# Designing a minibinder against a DUF4313 domain-containing protein

The binder, a 63-residue miniprotein, covers a surface made of strands, nearby loops and a helical stretch on its target, a DUF4313 domain-containing protein from Bacillaceae.

Target sequence: MQIYFSPEFMNENAQVLNIVTDDNKPVGYMAFLMEETKKKMYVYGQLEEEGVYEDFKDLVKPYLQGLTKLKPGLEVFSYLTVGGKKIELEAKKKEEE

Starting binder: NNLKLRWVSDNIFEIIDDGRVYDVTLTLDKKTGEASAKVNKSSYSSKVRFLIRFLMFFYKQSQ

Predicted complex (target, then binder):
């Protein structure tokens, strides 16, 4: 199954990338946080289900390989998971009654 | 927003905007330190233009 990054937000210090199908169905996300002056990058991400795991690797590996080739000595801290429950910290947006 | 991005190789990206497919090739002039982008289409949206500029900036910083 072909999946893509769909940028939610990007700048020089941070990237928040949705992961979507051709039909824009959400299947996960990734966030990259760059601490450039300390040569550190934090990678967070979650894939909604295991069925797209191989496609996820094909999407992400070239991106991470590119980053690590480009900055020798860059420390990468990654927290990537498959599955899990979404934790709601606030109630869903209410319709007015 | 239907903008999609994936790597094709280390310096080639595929961008999809509302079904339009853009192949973007990034190059770096080592003498000047400037990045350039070659795109397989001559017309594209401001969102695609912004993403290409971001990828050029990122690519330049990576060299």
């Amino acid at each position: 199954m072909q999946i893509y990054f769909s940028p939610e937000f990007m700048n020089e210090n941070a990237q928040v990338l949705n992961i979507v199908t051709d039909d824009n169905k959400p299947v996960g996300y990734m966030a990259f946080l760059m601490e450039e002056t300390k040569k550190k990058m934090y990678v967070y991400g979650q894939l909604e289900e295991e069925g797209v795991y191989e496609d996820f690797k094909d999407l992400v590996k070239p991106y991470l390989q590119g980053l690590t080739k480009l900055k020798p000595g860059l420390e990468v801290f990654s927290y990537l998971t498959v599955g899990g429950k979404k934790i709601e910290l606030e109630a869903k947006k209410k319709e007015e009654e | 927003n239907n903008l999609k991005l994936r790597w094709v190789s280390d310096n080639i990206f595929e961008i999809i905007d509302d079904g339009r497919v853009y192949d973007v090739t990034l190059t770096l002039d080592k003498k000047t330190g400037e990045a350039s982008a070659k795109v397989n289409k001559s017309s594209y949206s401001s969102k695609v233009r912004f993403l290409i500029r971001f990828l050029m900036f990122f690519y330049k910083q990576s060299q």

On this surface, the target's strands supply residues such as Y4, F5, S6, P7 and M10, and the helical stretch supplies P62, Y63, G66, L67 and L70. All structures and effects of sequence changes here are computed predictions, not measurements. Each candidate makes substitutions in the running best, initially the starting binder.

1. Q: What does L5F, in the binder's first strand, do? A: Predicted affinity rises, and this candidate becomes the running best. The starting binder cannot be placed reliably, whereas the new F5 forms a backbone hydrogen bond with target F5 and rests against target F5, P7, M10 and L17. The broad ring may anchor the strand pairing on this hydrophobic patch.

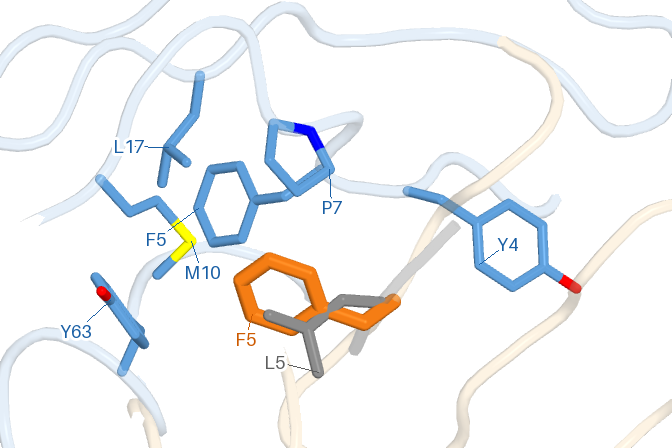
L5F is shown with target Y4, F5, P7, M10, L17 and Y63, with the old side chain gray, the new one orange and target residues blue. Here and below, any dashes link polar atoms that lie close in one sampled model; some don't hold up in repeat predictions, and the text doesn't count them.

2. Q: How do F54W and F58Y, in the binder's helix, fare? A: Predicted affinity rises sharply, and both are kept. Where F54 met target N11, W54 spreads across M10, N11 and E12, while binder Y58 retains the old contact with target L67. Binder N2 loses its hydrogen bond to target N24. Larger rings with hydrogen-bond donors plausibly suit this partly polar surface, but neither substitution can be credited alone.

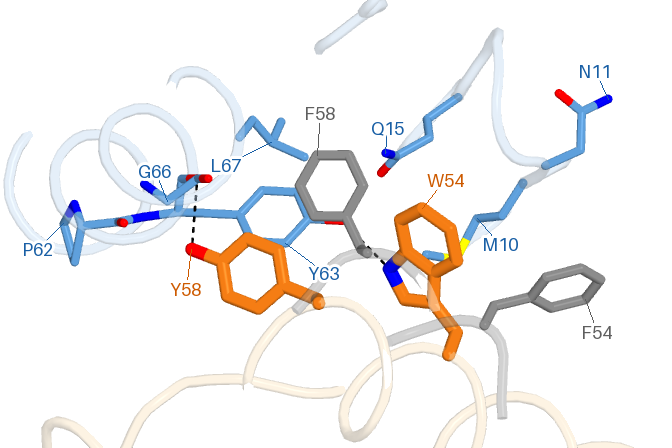
F54W and F58Y are shown with target M10, N11, Q15, Y63, G66 and L67.

3. Q: What follows from K4L in the first strand with Q61K in the helix? A: Predicted affinity falls steeply, so the running best stands. Binder L4 still touches target Y4 and S6, but gives up lysine's contact with V20 and hydrogen bonds to T21, D22 and N24. Binder position 61, previously without a lasting contact, forms a salt bridge with target E36, while binder Y58 leaves target L67. Either substitution could be responsible.

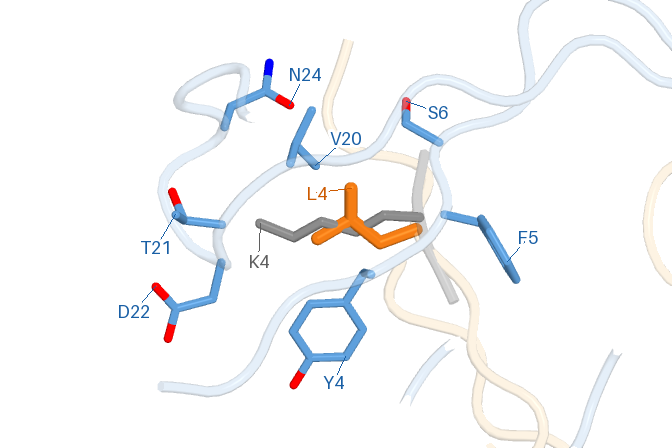
K4L is shown with target Y4, S6, V20, T21, D22 and N24.

4. Q: What is the effect of L3Y, in the first strand? A: Predicted affinity holds about level, and leucine stays. The backbone hydrogen bond to target S6 persists, and tyrosine adds contact with target P7. Binder F50 gains target M10 as binder W54 loses target N11. Position 3 may contribute mainly through its backbone.

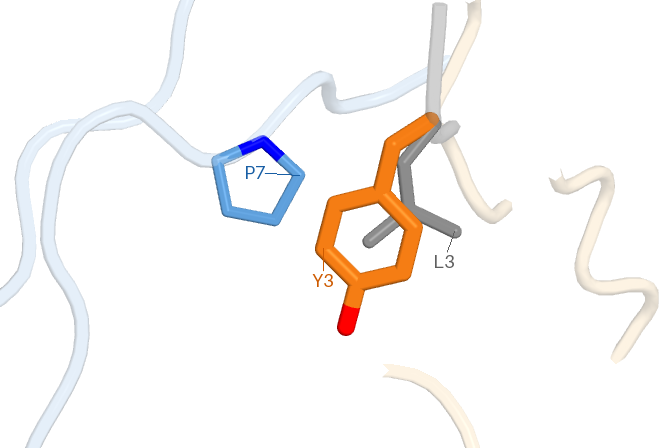
L3Y is shown beside target P7.

5. Q: How do the first-strand substitutions K4N and F5K fare? A: There is a large fall in predicted affinity, and neither is kept. The binder sits differently, and its N4 keeps none of lysine's contacts. Binder K5 touches target P7 and hydrogen-bonds to its backbone, but the pairing with target F5 is gone. A charge replacing the ring probably disrupts this hydrophobic site, though K4N may share the blame.

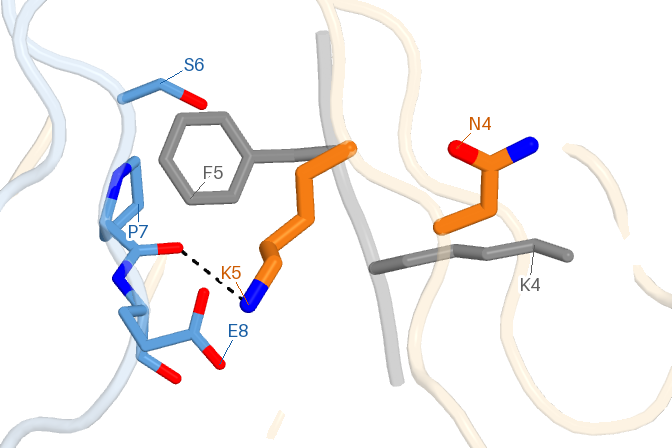
K4N and F5K are shown with target S6, P7 and E8, the old binder laid onto the new pose.

6. Q: What does R6T, in the first strand, do? A: Predicted affinity falls, and arginine stays. Binder R6 lies against target Q2 and Y4; threonine keeps Y4 and hydrogen-bonds to Q2 and the I3 backbone. Binder W7, F50 and W54 gain target L59, M10 and L67 respectively, while W54 loses target N11. These contacts do not explain the fall.

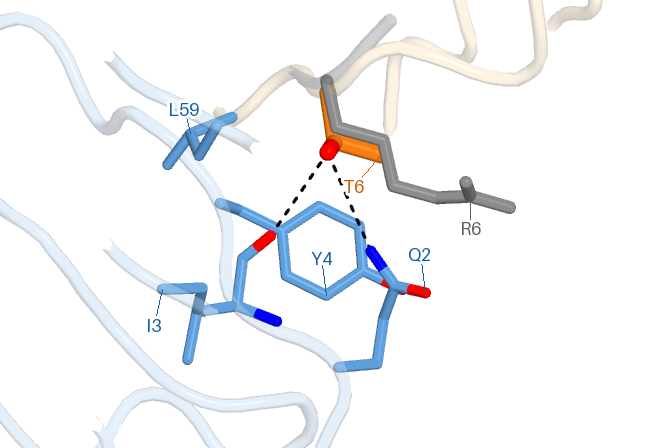
R6T is shown with target Q2, I3, Y4 and L59.

7. Q: What comes of K4L with W7F, both in the first strand? A: Predicted affinity rises, giving a new running best. Binder L4 again keeps target Y4 and S6 while shedding lysine's hydrogen bonds, and binder F7 meets target Y63 as tryptophan did. Binder F50 gains target M10, and binder W54 trades target N11 for Q15 and L70, suggesting a better-seated helix. Neither substitution is isolated, but lysine's hydrogen bonds appear dispensable here.

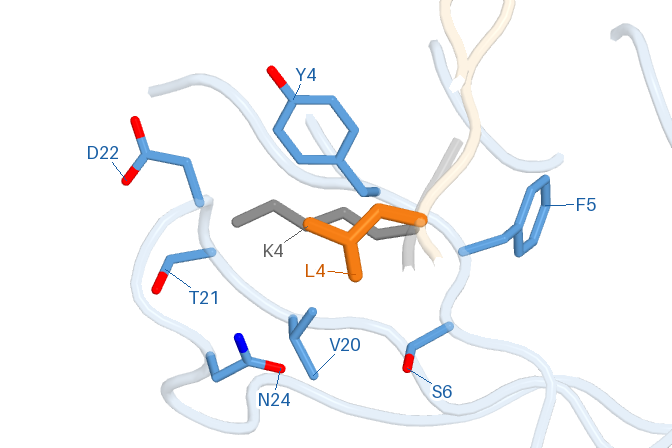
K4L is shown among target Y4, S6, V20, T21, D22 and N24.

8. Q: How does R6T fare alongside the helix substitution Q61K? A: Predicted affinity is essentially unchanged, and neither is adopted. Binder T6 again hydrogen-bonds to target Q2 and I3. Binder K61 still touches target L70 but lacks glutamine's hydrogen bond to its backbone, and binder Y58 loses its bond to target G66. Added packing against target L59, Y63 and L67 may offset these losses.

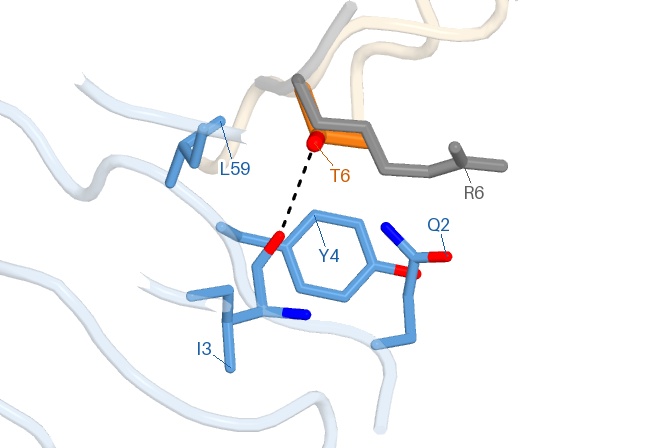
R6T appears with target Q2, I3, Y4 and L59.

9. Q: What about R6T with T27S, in the third strand? A: Predicted affinity scarcely moves, leaving the running best in place. Binder position 27 has no lasting target contact with either side chain. Binder T6 keeps target Y4 and exchanges the Q2 contact for a hydrogen bond to the I3 backbone, apparently an even trade in this design.

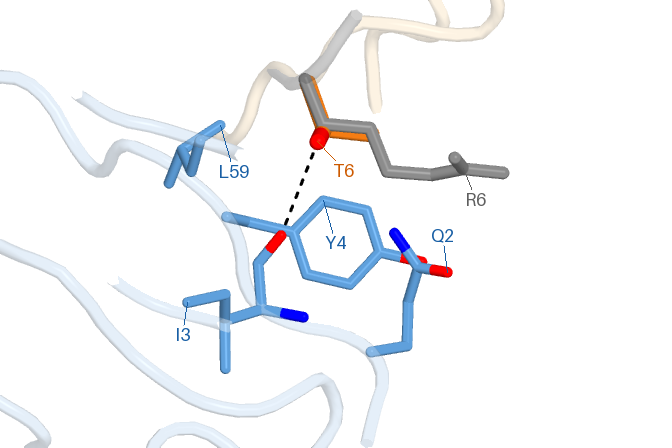
Target Q2, I3, Y4 and L59 are drawn around R6T.

10. Q: What does E14L, in the second strand, do? A: Predicted affinity stays about the same, and glutamate remains. Binder E14 hydrogen-bonds to target Y4, which leucine only grazes, while binder R6 shifts from target Q2 to the I3 backbone. The bond to Y4 seems to add little on balance.

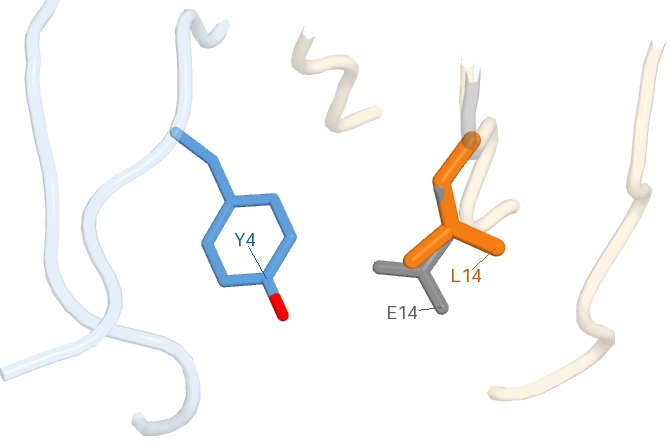
E14L is shown beside target Y4.

11. Q: What follows from W54F and Y58F, in the helix? A: Predicted affinity falls sharply, and the candidate is dropped. It has no reliable placement on the target. In the running best, W54 contacts target M10, Q15, F32 and L70 and hydrogen-bonds to Y63, while binder Y58 bonds to the target backbone at P62, Y63 and G66. Phenylalanine lacks both the indole NH and the hydroxyl, which may explain why the pair matters.

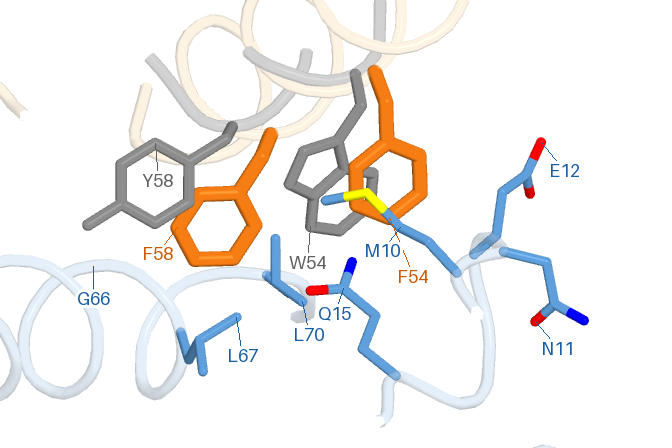
W54F and Y58F are shown with target M10, Q15, G66, L67 and L70, the candidate laid onto the earlier design's pose.

12. Q: How does R6T alone fare in the current running best? A: No clear change in predicted affinity results, so arginine stays. Threonine's contacts with target Q2, I3 and Y4 match those in candidate 6, where predicted affinity falls. Its effect seems to depend on the neighbouring binder residues, now L4 and F7.

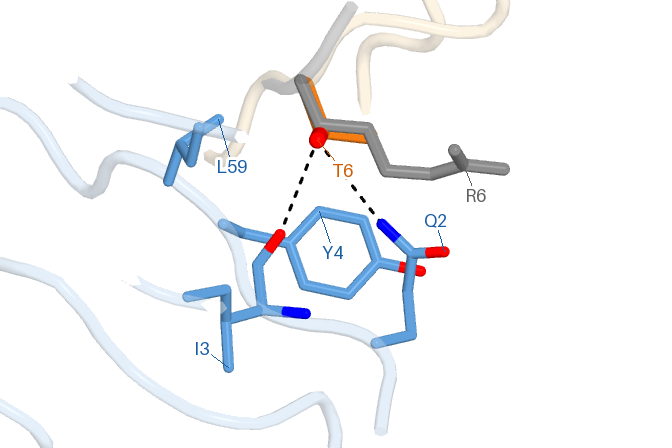
R6T is drawn beside target Q2, I3, Y4 and L59.

13. Q: What comes of I16V in the second strand with L51E in the helix? A: Predicted affinity falls a long way, and both are discarded. Binder V16 touches target Y4 as isoleucine does, but where binder L51 rests on target M10, glutamate only brushes P7 and M10. Binder F50 and W54 lose target M10 and L70 respectively. A charge is probably costly on this hydrophobic patch, though this candidate cannot separate the substitutions.

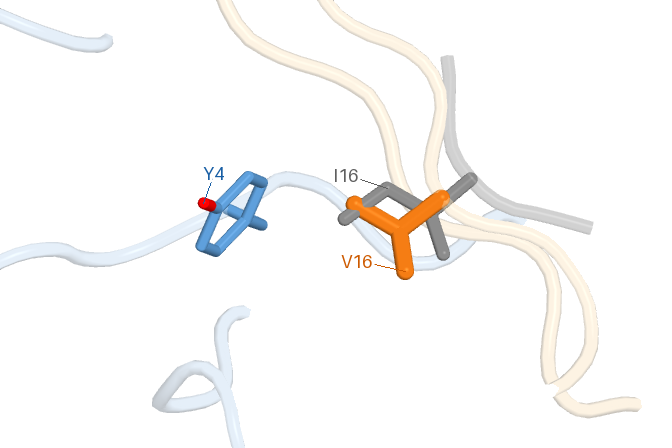
I16V is shown beside target Y4.

14. Q: What does I16V do alone? A: Predicted affinity falls, and isoleucine stays. Valine still reaches target Y4, yet binder F50 and W54 again lose target M10 and L70, so isoleucine's extra carbon may help seat the binder. The fall is smaller than in candidate 13, suggesting that L51E adds harm of its own.

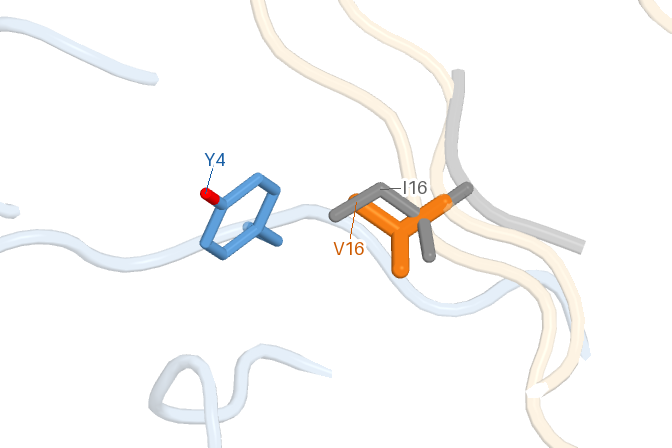
Target Y4 is drawn next to I16V.

15. Q: How do F5G in the first strand and L51I in the helix fare? A: The fall in predicted affinity is large, and the running best stands. In that design, binder F5 covers target F5, P7 and M10, and binder L51 meets M10; the candidate cannot be placed with confidence. Glycine removes the ring and tends to destabilize strands, making it the likelier cause, although L51I is not tested alone.

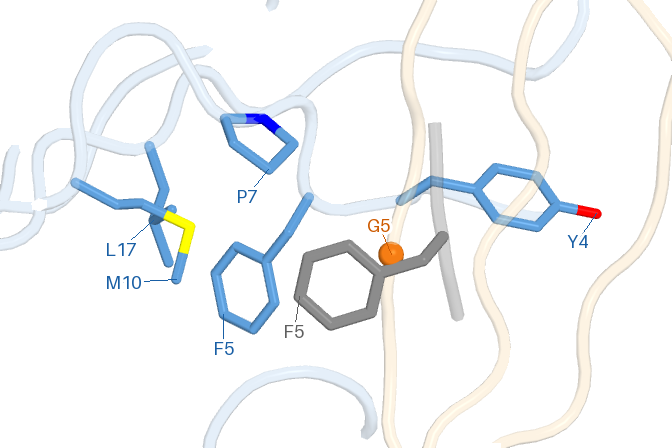
F5G is shown with target Y4, F5, P7, M10 and L17.

16. Q: What is the effect of F13V, in the second strand? A: Predicted affinity rises, and this candidate becomes the running best. Neither side chain has a lasting target contact. Binder S62 gains contact with target G66, while binder Y58 loses its hydrogen bond there. The contacts do not explain the rise; valine's preference for strands might help indirectly.

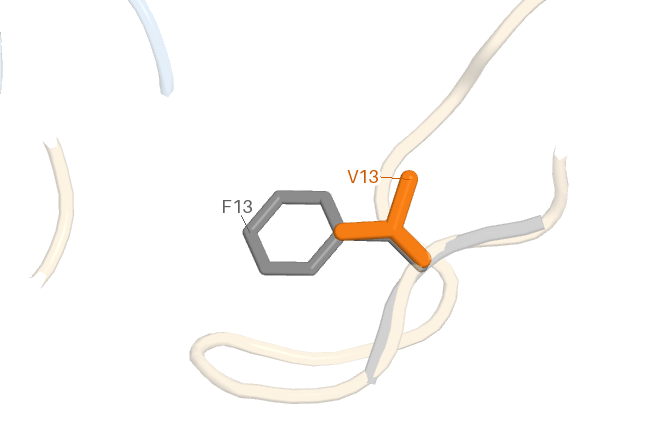
F13V is shown, with no target residue close enough to draw.

Candidate 16 is the overall best, carrying K4L, L5F, W7F, F13V, F54W and F58Y. Its predicted affinity is far above the starting binder's, and its interface is modelled with confidence.

Final binder: NNLLFRFVSDNIVEIIDDGRVYDVTLTLDKKTGEASAKVNKSSYSSKVRFLIRWLMFYYKQSQ

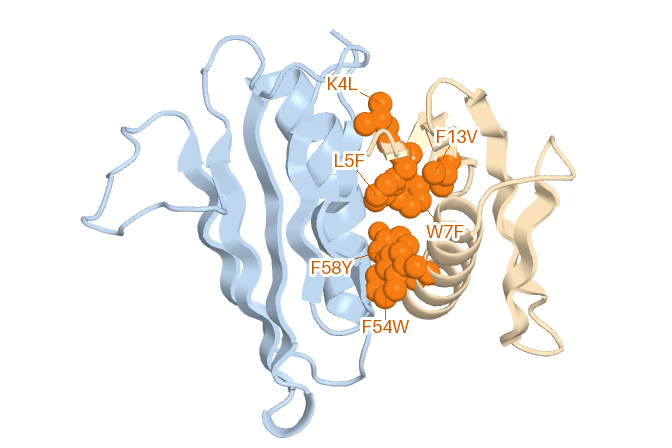
The whole final complex shows the target in pale blue, the binder in pale orange and the side chains that differ from the start as orange spheres.

Against this target, the predictions favor a binder strand that hydrogen-bonds through its backbone to target F5 and S6, with phenylalanine at binder position 5 covering target F5, P7 and M10. They also favor binder L4 and F7 together, against target Y4 and Y63 respectively, isoleucine at binder position 16 beside target Y4, and valine at binder position 13, outside the interface. In the binder's helix, they favor hydrophobic L51 on target M10 and the hydrogen-bonding aromatic pair W54 and Y58, spanning target M10 to the helical stretch from P62 to L70.

The predictions argue against phenylalanines at both binder positions 54 and 58, and against shortening position 16 to valine. On the evidence of paired substitutions, they also disfavor lysine or glycine at position 5 and glutamate at position 51. Extra hydrogen bonds from position 6 bring no predicted gain.